Engineer: The target is the DUF2384 domain-containing protein from Actinomycetes: MTVTGGSAGGAQRLAAHRARLLATEVFTYDTLQRLRGDRQASSTRTWVARTCAARELFTLTHDGQTIVPAFQFAADKSLRPELRPLLEALAVGGVDGWQLWTWLTSPSGLLSGGVPHEVVRTQPKRALRAAQRFSTPNAA

The starting minibinder is: SIGLNDAIKRVARSGGPREKERVFRRFVRQMRRIGKRPLPEAELRALFERMVDAARAGDNDAFFDAWLQAFL

Predicted structure:
Amino acid sequence: MTVTGGSAGGAQRLAAHRARLLATEVFTYDTLQRLRGDRQASSTRTWVARTCAARELFTLTHDGQTIVPAFQFAADKSLRPELRPLLEALAVGGVDGWQLWTWLTSPSGLLSGGVPHEVVRTQPKRALRAAQRFSTPNAA
Amino acid sequence: SIGLNDAIKRVARSGGPREKERVFRRFVRQMRRIGKRPLPEAELRALFERMVDAARAGDNDAFFDAWLQAFL
Repeated sequence: MTVTGGSAGGAQRLAAHRARLLATEVFTYDTLQRLRGDRQASSTRTWVARTCAARELFTLTHDGQTIVPAFQFAADKSLRPELRPLLEALAVGGVDGWQLWTWLTSPSGLLSGGVPHEVVRTQPKRALRAAQRFSTPNAA
Repeated sequence: SIGLNDAIKRVARSGGPREKERVFRRFVRQMRRIGKRPLPEAELRALFERMVDAARAGDNDAFFDAWLQAFL
């Protein structure tokens, strides 16, 4: 006997949410190599490792593949430097890649319905405080 | 102070019932502040228990799945 209820609805919402995120633009190592113009695949992988360690980029693993959400790049294909303080604050709170992607790209009540990766462009201190409250509620 | 995810993992390892309940109350307060939907406390408790169980099992994916269900 199957009964649909609150927790079953939550699993459905999570699955739909992840499907929506995965339907947005993402890069793989191959497409990122092409975007960057790297002659060797190893250069792309090294760049990803370095930028993640510097909190300038986040990636996640989905079905054994590394994916890179594209919103982290500007129209000119450079990384968006204004994201780094947010990624750093969120990393301190132990936030994983799905949490990062979800919070950074969704309307947030902490920002009066603003989307954090958009708000950070014009209100970087406000976005940083929200990231701190999201990841470590006792500190901010 | 330590972040809520770390507090939940700590109580999963070694917390007694009182500490676990205190951390659950922190979890409820956070979800009321940041969550996308107002979830009943009973549903939040079920998700919190799943997070504790996942932490005990070392199952990071299950931990964050439950957190996301509470958030979304």

Analyst: All structures and binding outcomes here are computed predictions, plausible but not measured.

Engineer: Does binding rise after changing N to F at position 5 of the binder?

Analyst: No, it is predicted to fall sharply. N5, in the first helix, only grazes target G93, G94 and Q99. F5 lies against target G94, V95 and Q99, while binder E43 loses its contact with target G6. A bulky ring may suit this partly polar spot poorly. The starting design remains the parent sequence.

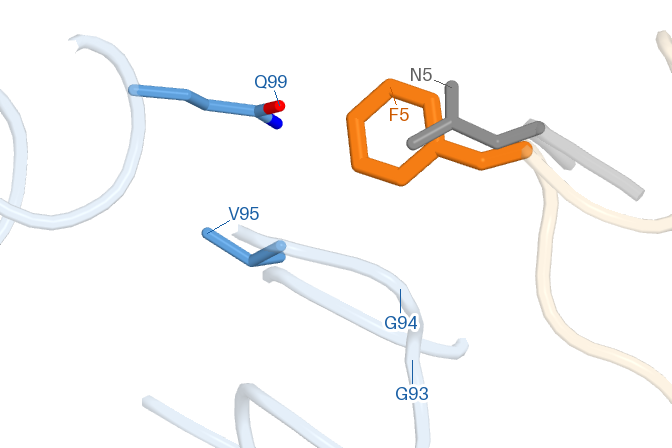
N to F at position 5 is shown with target G93, G94, V95 and Q99, with the old side chain gray, the new one orange and target residues blue. Throughout, dashed lines are the polar contacts of just the one model drawn; the text counts only contacts that most of the models share.

Engineer: What does Q to E at position 69 do to affinity?

Analyst: It leaves predicted affinity about the same, and the change is not kept. Q69, in the fourth helix, rests on target G10, A11 and L14. Glutamate has a similar length and still reaches G10 and L14, which may be why its charge is tolerated.

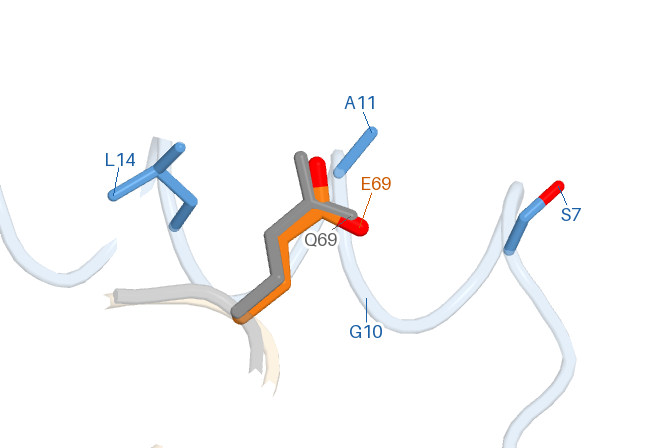
Q to E at position 69 is shown with target G10, A11 and L14.

Engineer: Do R to M at position 37 and L to Y at position 68 together impair binding?

Analyst: Yes, modelled binding is severely impaired. Binder R37, in a loop, leans on target R13 despite their like charges, whereas M37 finds no steady partner. In the fourth helix, L68 fits against target L14, Q99 and T102. Y68 gives up Q99 and hydrogen bonds to target H17. The binder shifts, gaining polar contacts but losing packing elsewhere. The larger ring may displace it, though neither change is isolated. Both are dropped.

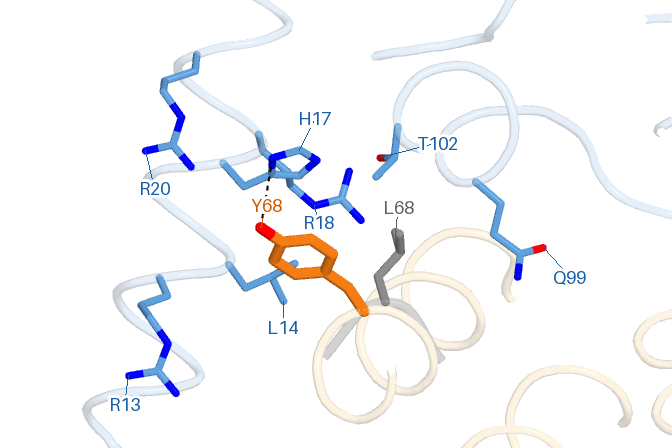
L to Y at position 68 is shown with target L14, H17, Q99 and T102.

Engineer: What is the expected outcome of Q to D at position 69, relative to the parent sequence?

Analyst: Binding is expected to be much weaker, so Q69 stays. D69 forms a salt bridge with target R13 but abandons target G10, A11 and L14. Binder R37 also leaves target R13, and binder Q30 loses a hydrogen bond to the backbone of target R133. Since glutamate is tolerated, the likely problem is aspartate's shorter reach rather than its charge.

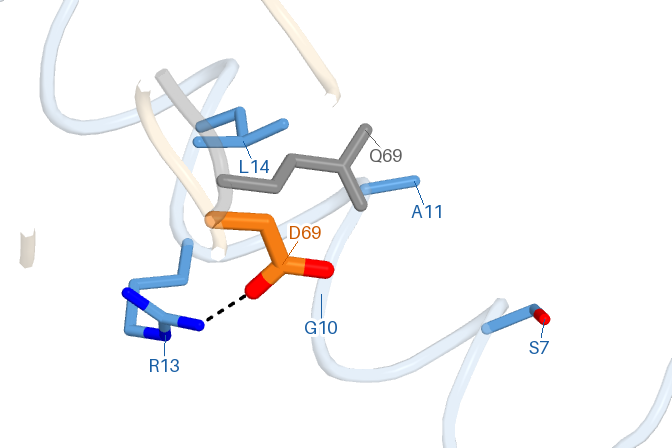
Q to D at position 69 is shown with target G10, A11, R13 and L14.

Engineer: Is binding lost with R to Q at position 37 plus L to A at position 72?

Analyst: Yes, predicted binding declines steeply. The binder's last residue, L72, covers target L14 and H17, and its backbone hydrogen bonds to target R13, which binder R37 also touches. Neither A72 nor Q37 holds a lasting contact, and the binder moves. Removing leucine's hydrophobic bulk plausibly loosens this end, but the change at 37 may contribute. Neither is kept.

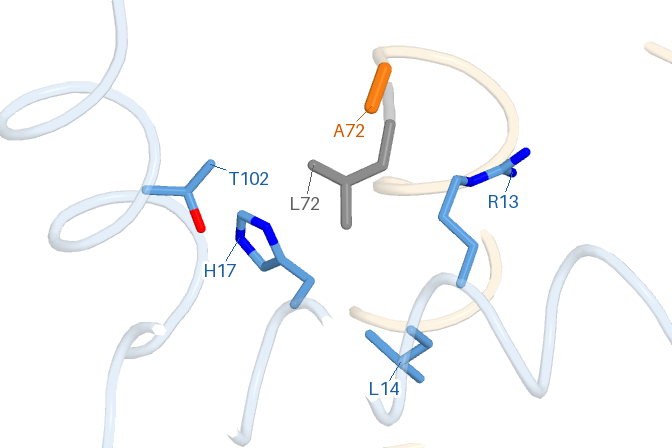
L to A at position 72 is shown with target R13, L14 and H17.

Engineer: Is F to Y at position 71 deleterious?

Analyst: No, it is predicted to be advantageous, and this variant becomes the parent sequence. Either ring, projecting from the fourth helix, sits against target T102 and F134. Tyrosine preserves that packing and adds a hydroxyl, but no new hydrogen bond appears, so the contacts do not explain the gain.

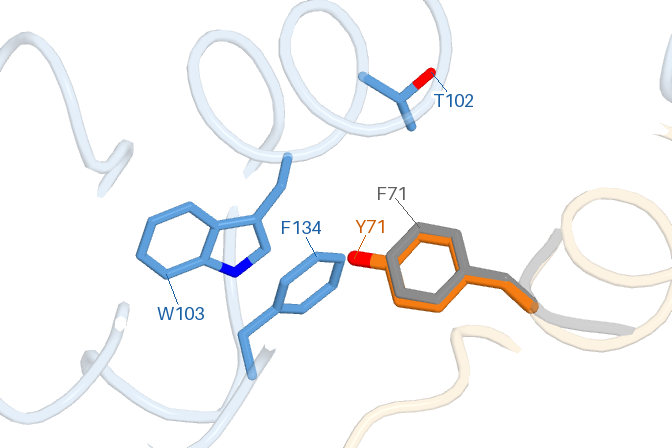
F to Y at position 71 is shown with target T102, W103 and F134.

Engineer: Does binding rise after I to V at position 34 together with R to K at position 37?

Analyst: No, computed binding falls, and the parent sequence stands. V34, in the second helix, meets target L110 and F134 as I34 does. K37 likewise keeps a positive charge against target R13, and binder L72 even gains a backbone hydrogen bond to that residue. The smaller side chains may fit less snugly, but the contacts show no clear cause.

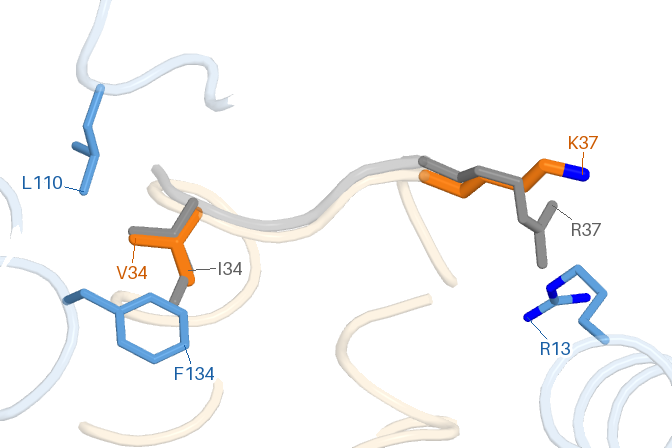
I to V at position 34 and R to K at position 37 are shown with target R13, L110 and F134.

Engineer: What does R to Y at position 33 do to affinity?

Analyst: It leaves modelled affinity roughly alone. R33, in the second helix, puts a positive charge near target R133. Y33 removes that pairing and lies against target L110 and R133, but binder L4 loses its contact with target P137. These effects may cancel, and R33 is retained.

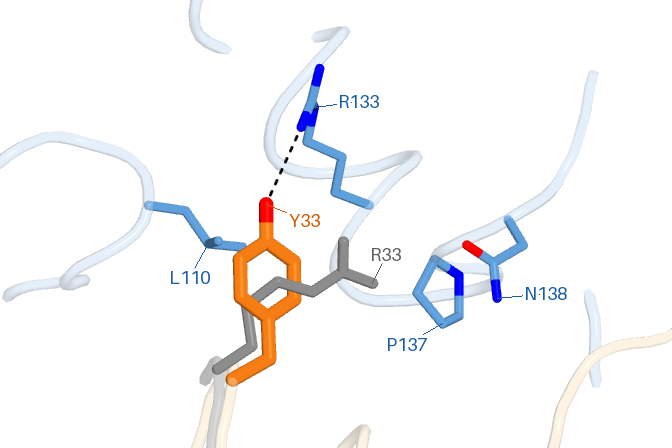
R to Y at position 33 is shown with target L110, R133 and P137.

Engineer: Does R to K at position 26 impair binding?

Analyst: No, predicted binding is left intact. R26, also in the second helix, only brushes target P137, and K26 makes no consistent contact, so there seems little to lose. The parent sequence is unchanged.

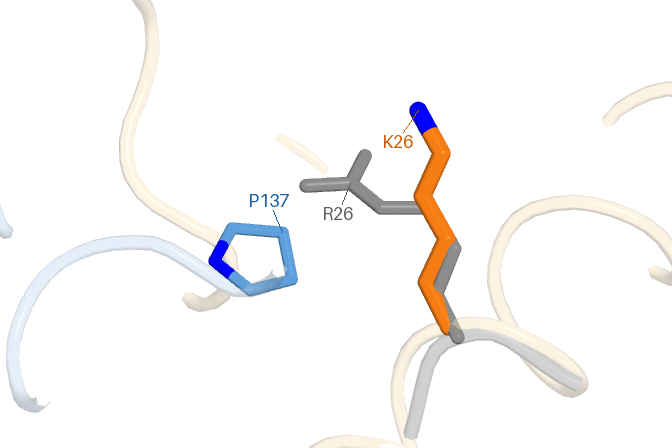
R to K at position 26 is shown with target P137.

Engineer: Give the expected outcome of Q to E at position 69, now that the parent sequence carries Y71.

Analyst: Binding is again expected to be comparable. In this background both side chains lie on target G10 and L14, consistent with reach mattering more than charge. Q69 stays.

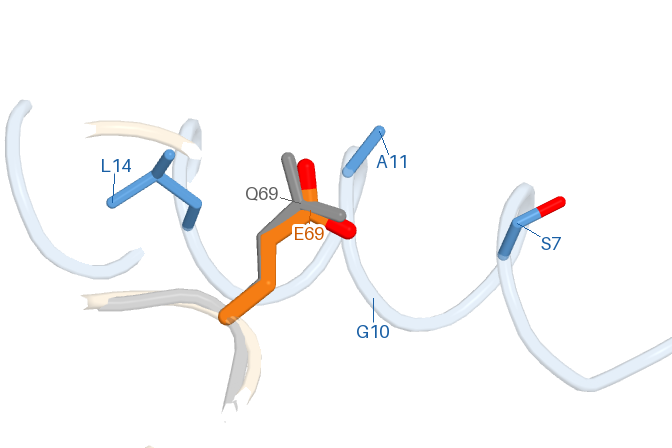
Q to E at position 69 is shown with target S7, G10, A11 and L14.

Engineer: Is binding lost with F to N at position 64?

Analyst: No, the prediction is a gain. F64, in the fourth helix, presses on target V95, D96 and Q99 but offers their polar groups no hydrogen bond. N64 hydrogen bonds to both D96 and Q99 while still resting against Q99. The first helix engages too: binder L4 forms a backbone-to-backbone hydrogen bond with target S135, and binder N5 bonds to target Q99 and the backbone of G94. A small amide apparently suits this polar patch and may let the neighbouring helix settle. This variant becomes the parent sequence.

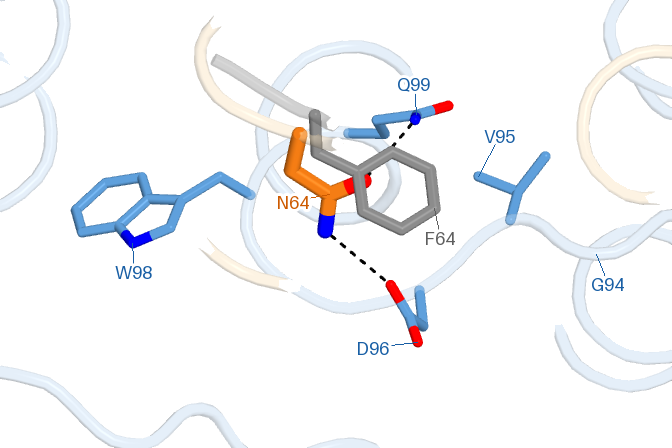
F to N at position 64 is shown with target G94, V95, D96 and Q99.

Engineer: Is Y to R at position 71 deleterious?

Analyst: Yes, it is predicted to be deleterious, so Y71 stays. Tyrosine lies on target T102 and F134, whereas R71 only skims target P107. Binder L4, Q30 and I34 also lose contacts with target P137, R133 and L110, respectively. A flexible, charged chain seems a poor substitute for an aromatic ring here.

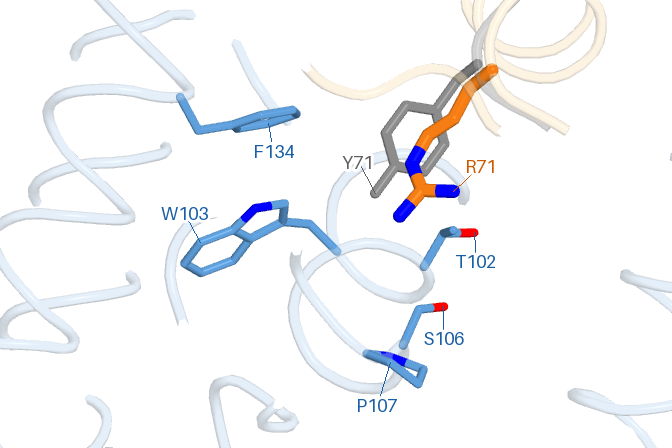
Y to R at position 71 is shown with target T102, P107 and F134.

Engineer: Does binding rise after A to R at position 42?

Analyst: No, computed binding stays flat. Neither side chain at this third-helix position has a stable contact with the target, which probably explains the indifference. The change is not carried forward.

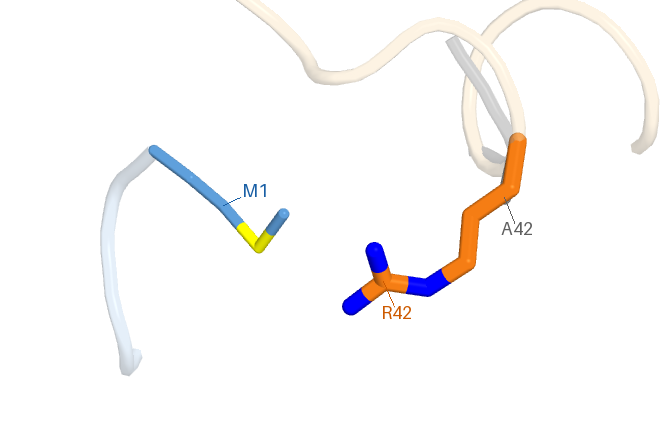
A to R at position 42 is shown with target M1.

Engineer: What does F to M at position 63 do to affinity?

Analyst: It greatly reduces predicted affinity. F63, in the fourth helix, has only a glancing contact with target Q99, and M63 has no steady one. The losses lie elsewhere: binder L4 lets go of target S135 and P137, and binder Q30 loses its bond to the backbone of target R133, although binder Q69 regains target A11. The ring may support the binder's own fold and so position the other helices. F63 is retained.

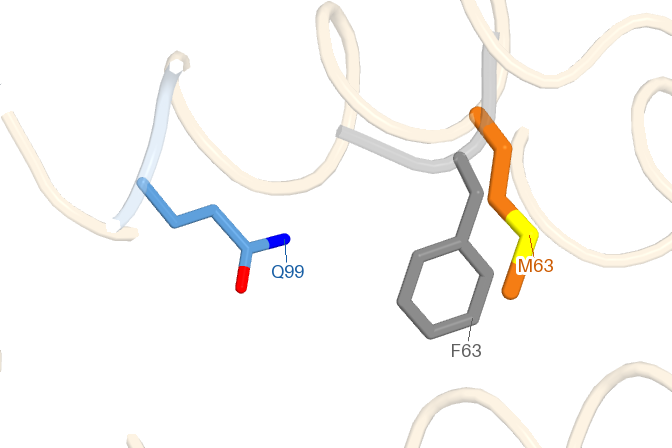
F to M at position 63 is shown with target Q99.

Engineer: Do K to I at position 36 and L to I at position 68 together impair binding?

Analyst: Yes, modelled binding is heavily impaired. Binder K36, in a loop, hydrogen bonds to the backbone of target P107, which isoleucine's side chain cannot do. L68 nestles against target L14, W98 and T102, while I68 meets L14 and H17 instead. Binder N64, Y71 and L72 each lose some packing too. Isoleucine's branching near the backbone may fit poorly at 68, but the lost hydrogen bond could matter as well. Both changes are dropped.

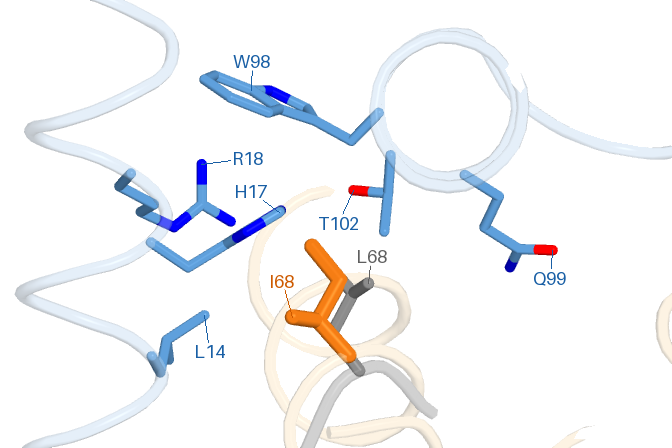
L to I at position 68 is shown with target L14, H17, W98 and T102.

Engineer: What is the expected outcome of R to M at position 26?

Analyst: Binding is expected to be comparable to that of the parent sequence, which stays as it is. M26, like R26, hardly reaches target P137. Binder R33 comes to rest on target R133, with no evident benefit.

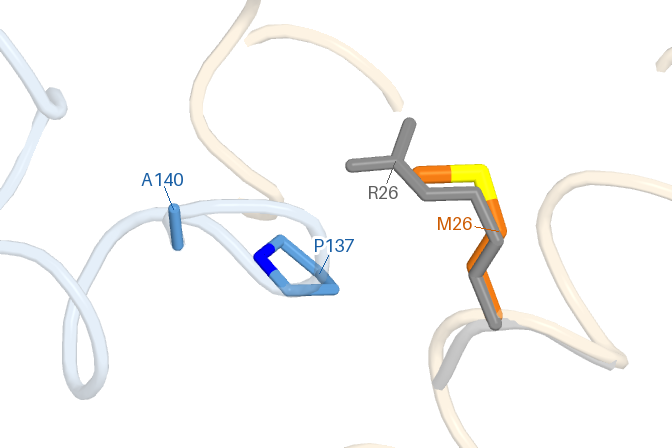
R to M at position 26 is shown with target P137 and A140.

Engineer: Is binding lost with D to L at position 6 plus W to F at position 67?

Analyst: No, predicted binding improves, and both changes join the parent sequence. D6, in the first helix, only grazes target V92, G93 and G94, while L6 settles onto G93 and G94. Glycines leave their backbone exposed, which may accommodate leucine better than a carboxylate. In the fourth helix, F67 keeps tryptophan's contacts with target Q99 and F134. Binder L68 and Q69 also pick up target Q99 and A11, respectively. Either change, or both, could account for the gain.

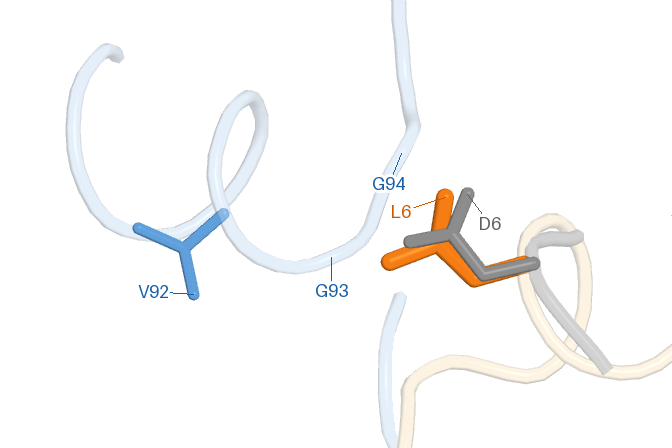
D to L at position 6 is shown with target V92, G93 and G94.

Engineer: Which design is best overall?

Analyst: The one combining D to L at position 6, F to N at position 64, W to F at position 67 and F to Y at position 71. It is predicted to bind far better than the start, with a confidently modelled interface. Its sequence is: SIGLNLAIKRVARSGGPREKERVFRRFVRQMRRIGKRPLPEAELRALFERMVDAARAGDNDAFNDAFLQAYL

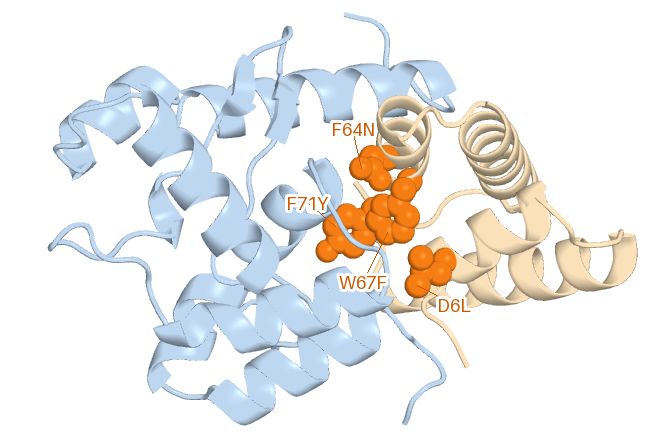
The whole final complex is shown with the target pale blue, the binder pale orange and the side chains that differ from the start as orange spheres.

Engineer: What does this target want from a binder?

Analyst: The predictions favor a hydrophobic face along the binder's fourth helix and tail. That means leucine at 68 against target L14, W98, Q99 and T102, leucine at 72 against target L14 and H17, and aromatic rings at 67 and 71 against target F134, with tyrosine preferred at 71. Beside this face they favor polar residues: asparagine at 64 to hydrogen bond with target D96 and Q99, and glutamine or glutamate at 69 to reach target G10 and L14. Binder D65 adds a salt bridge to target R18, though no variant tests it.

Further support comes from binder L4 and Q30 along target R133 to P137, I34 on target L110 and F134, K36 at the backbone of target P107, and N5 and L6 around target G94. Binder positions 26, 33 and 42 tolerate the changes tried.

The predictions disfavor phenylalanine at 5, aspartate at 69, arginine at 71 and methionine in place of F63, even though that ring scarcely meets the target. Every variant altering binder I34, K36, R37, L68 or L72 also fares worse, but those changes come in pairs, so their individual costs are uncertain. A new contact tends to be favored only when the surrounding interface survives with it.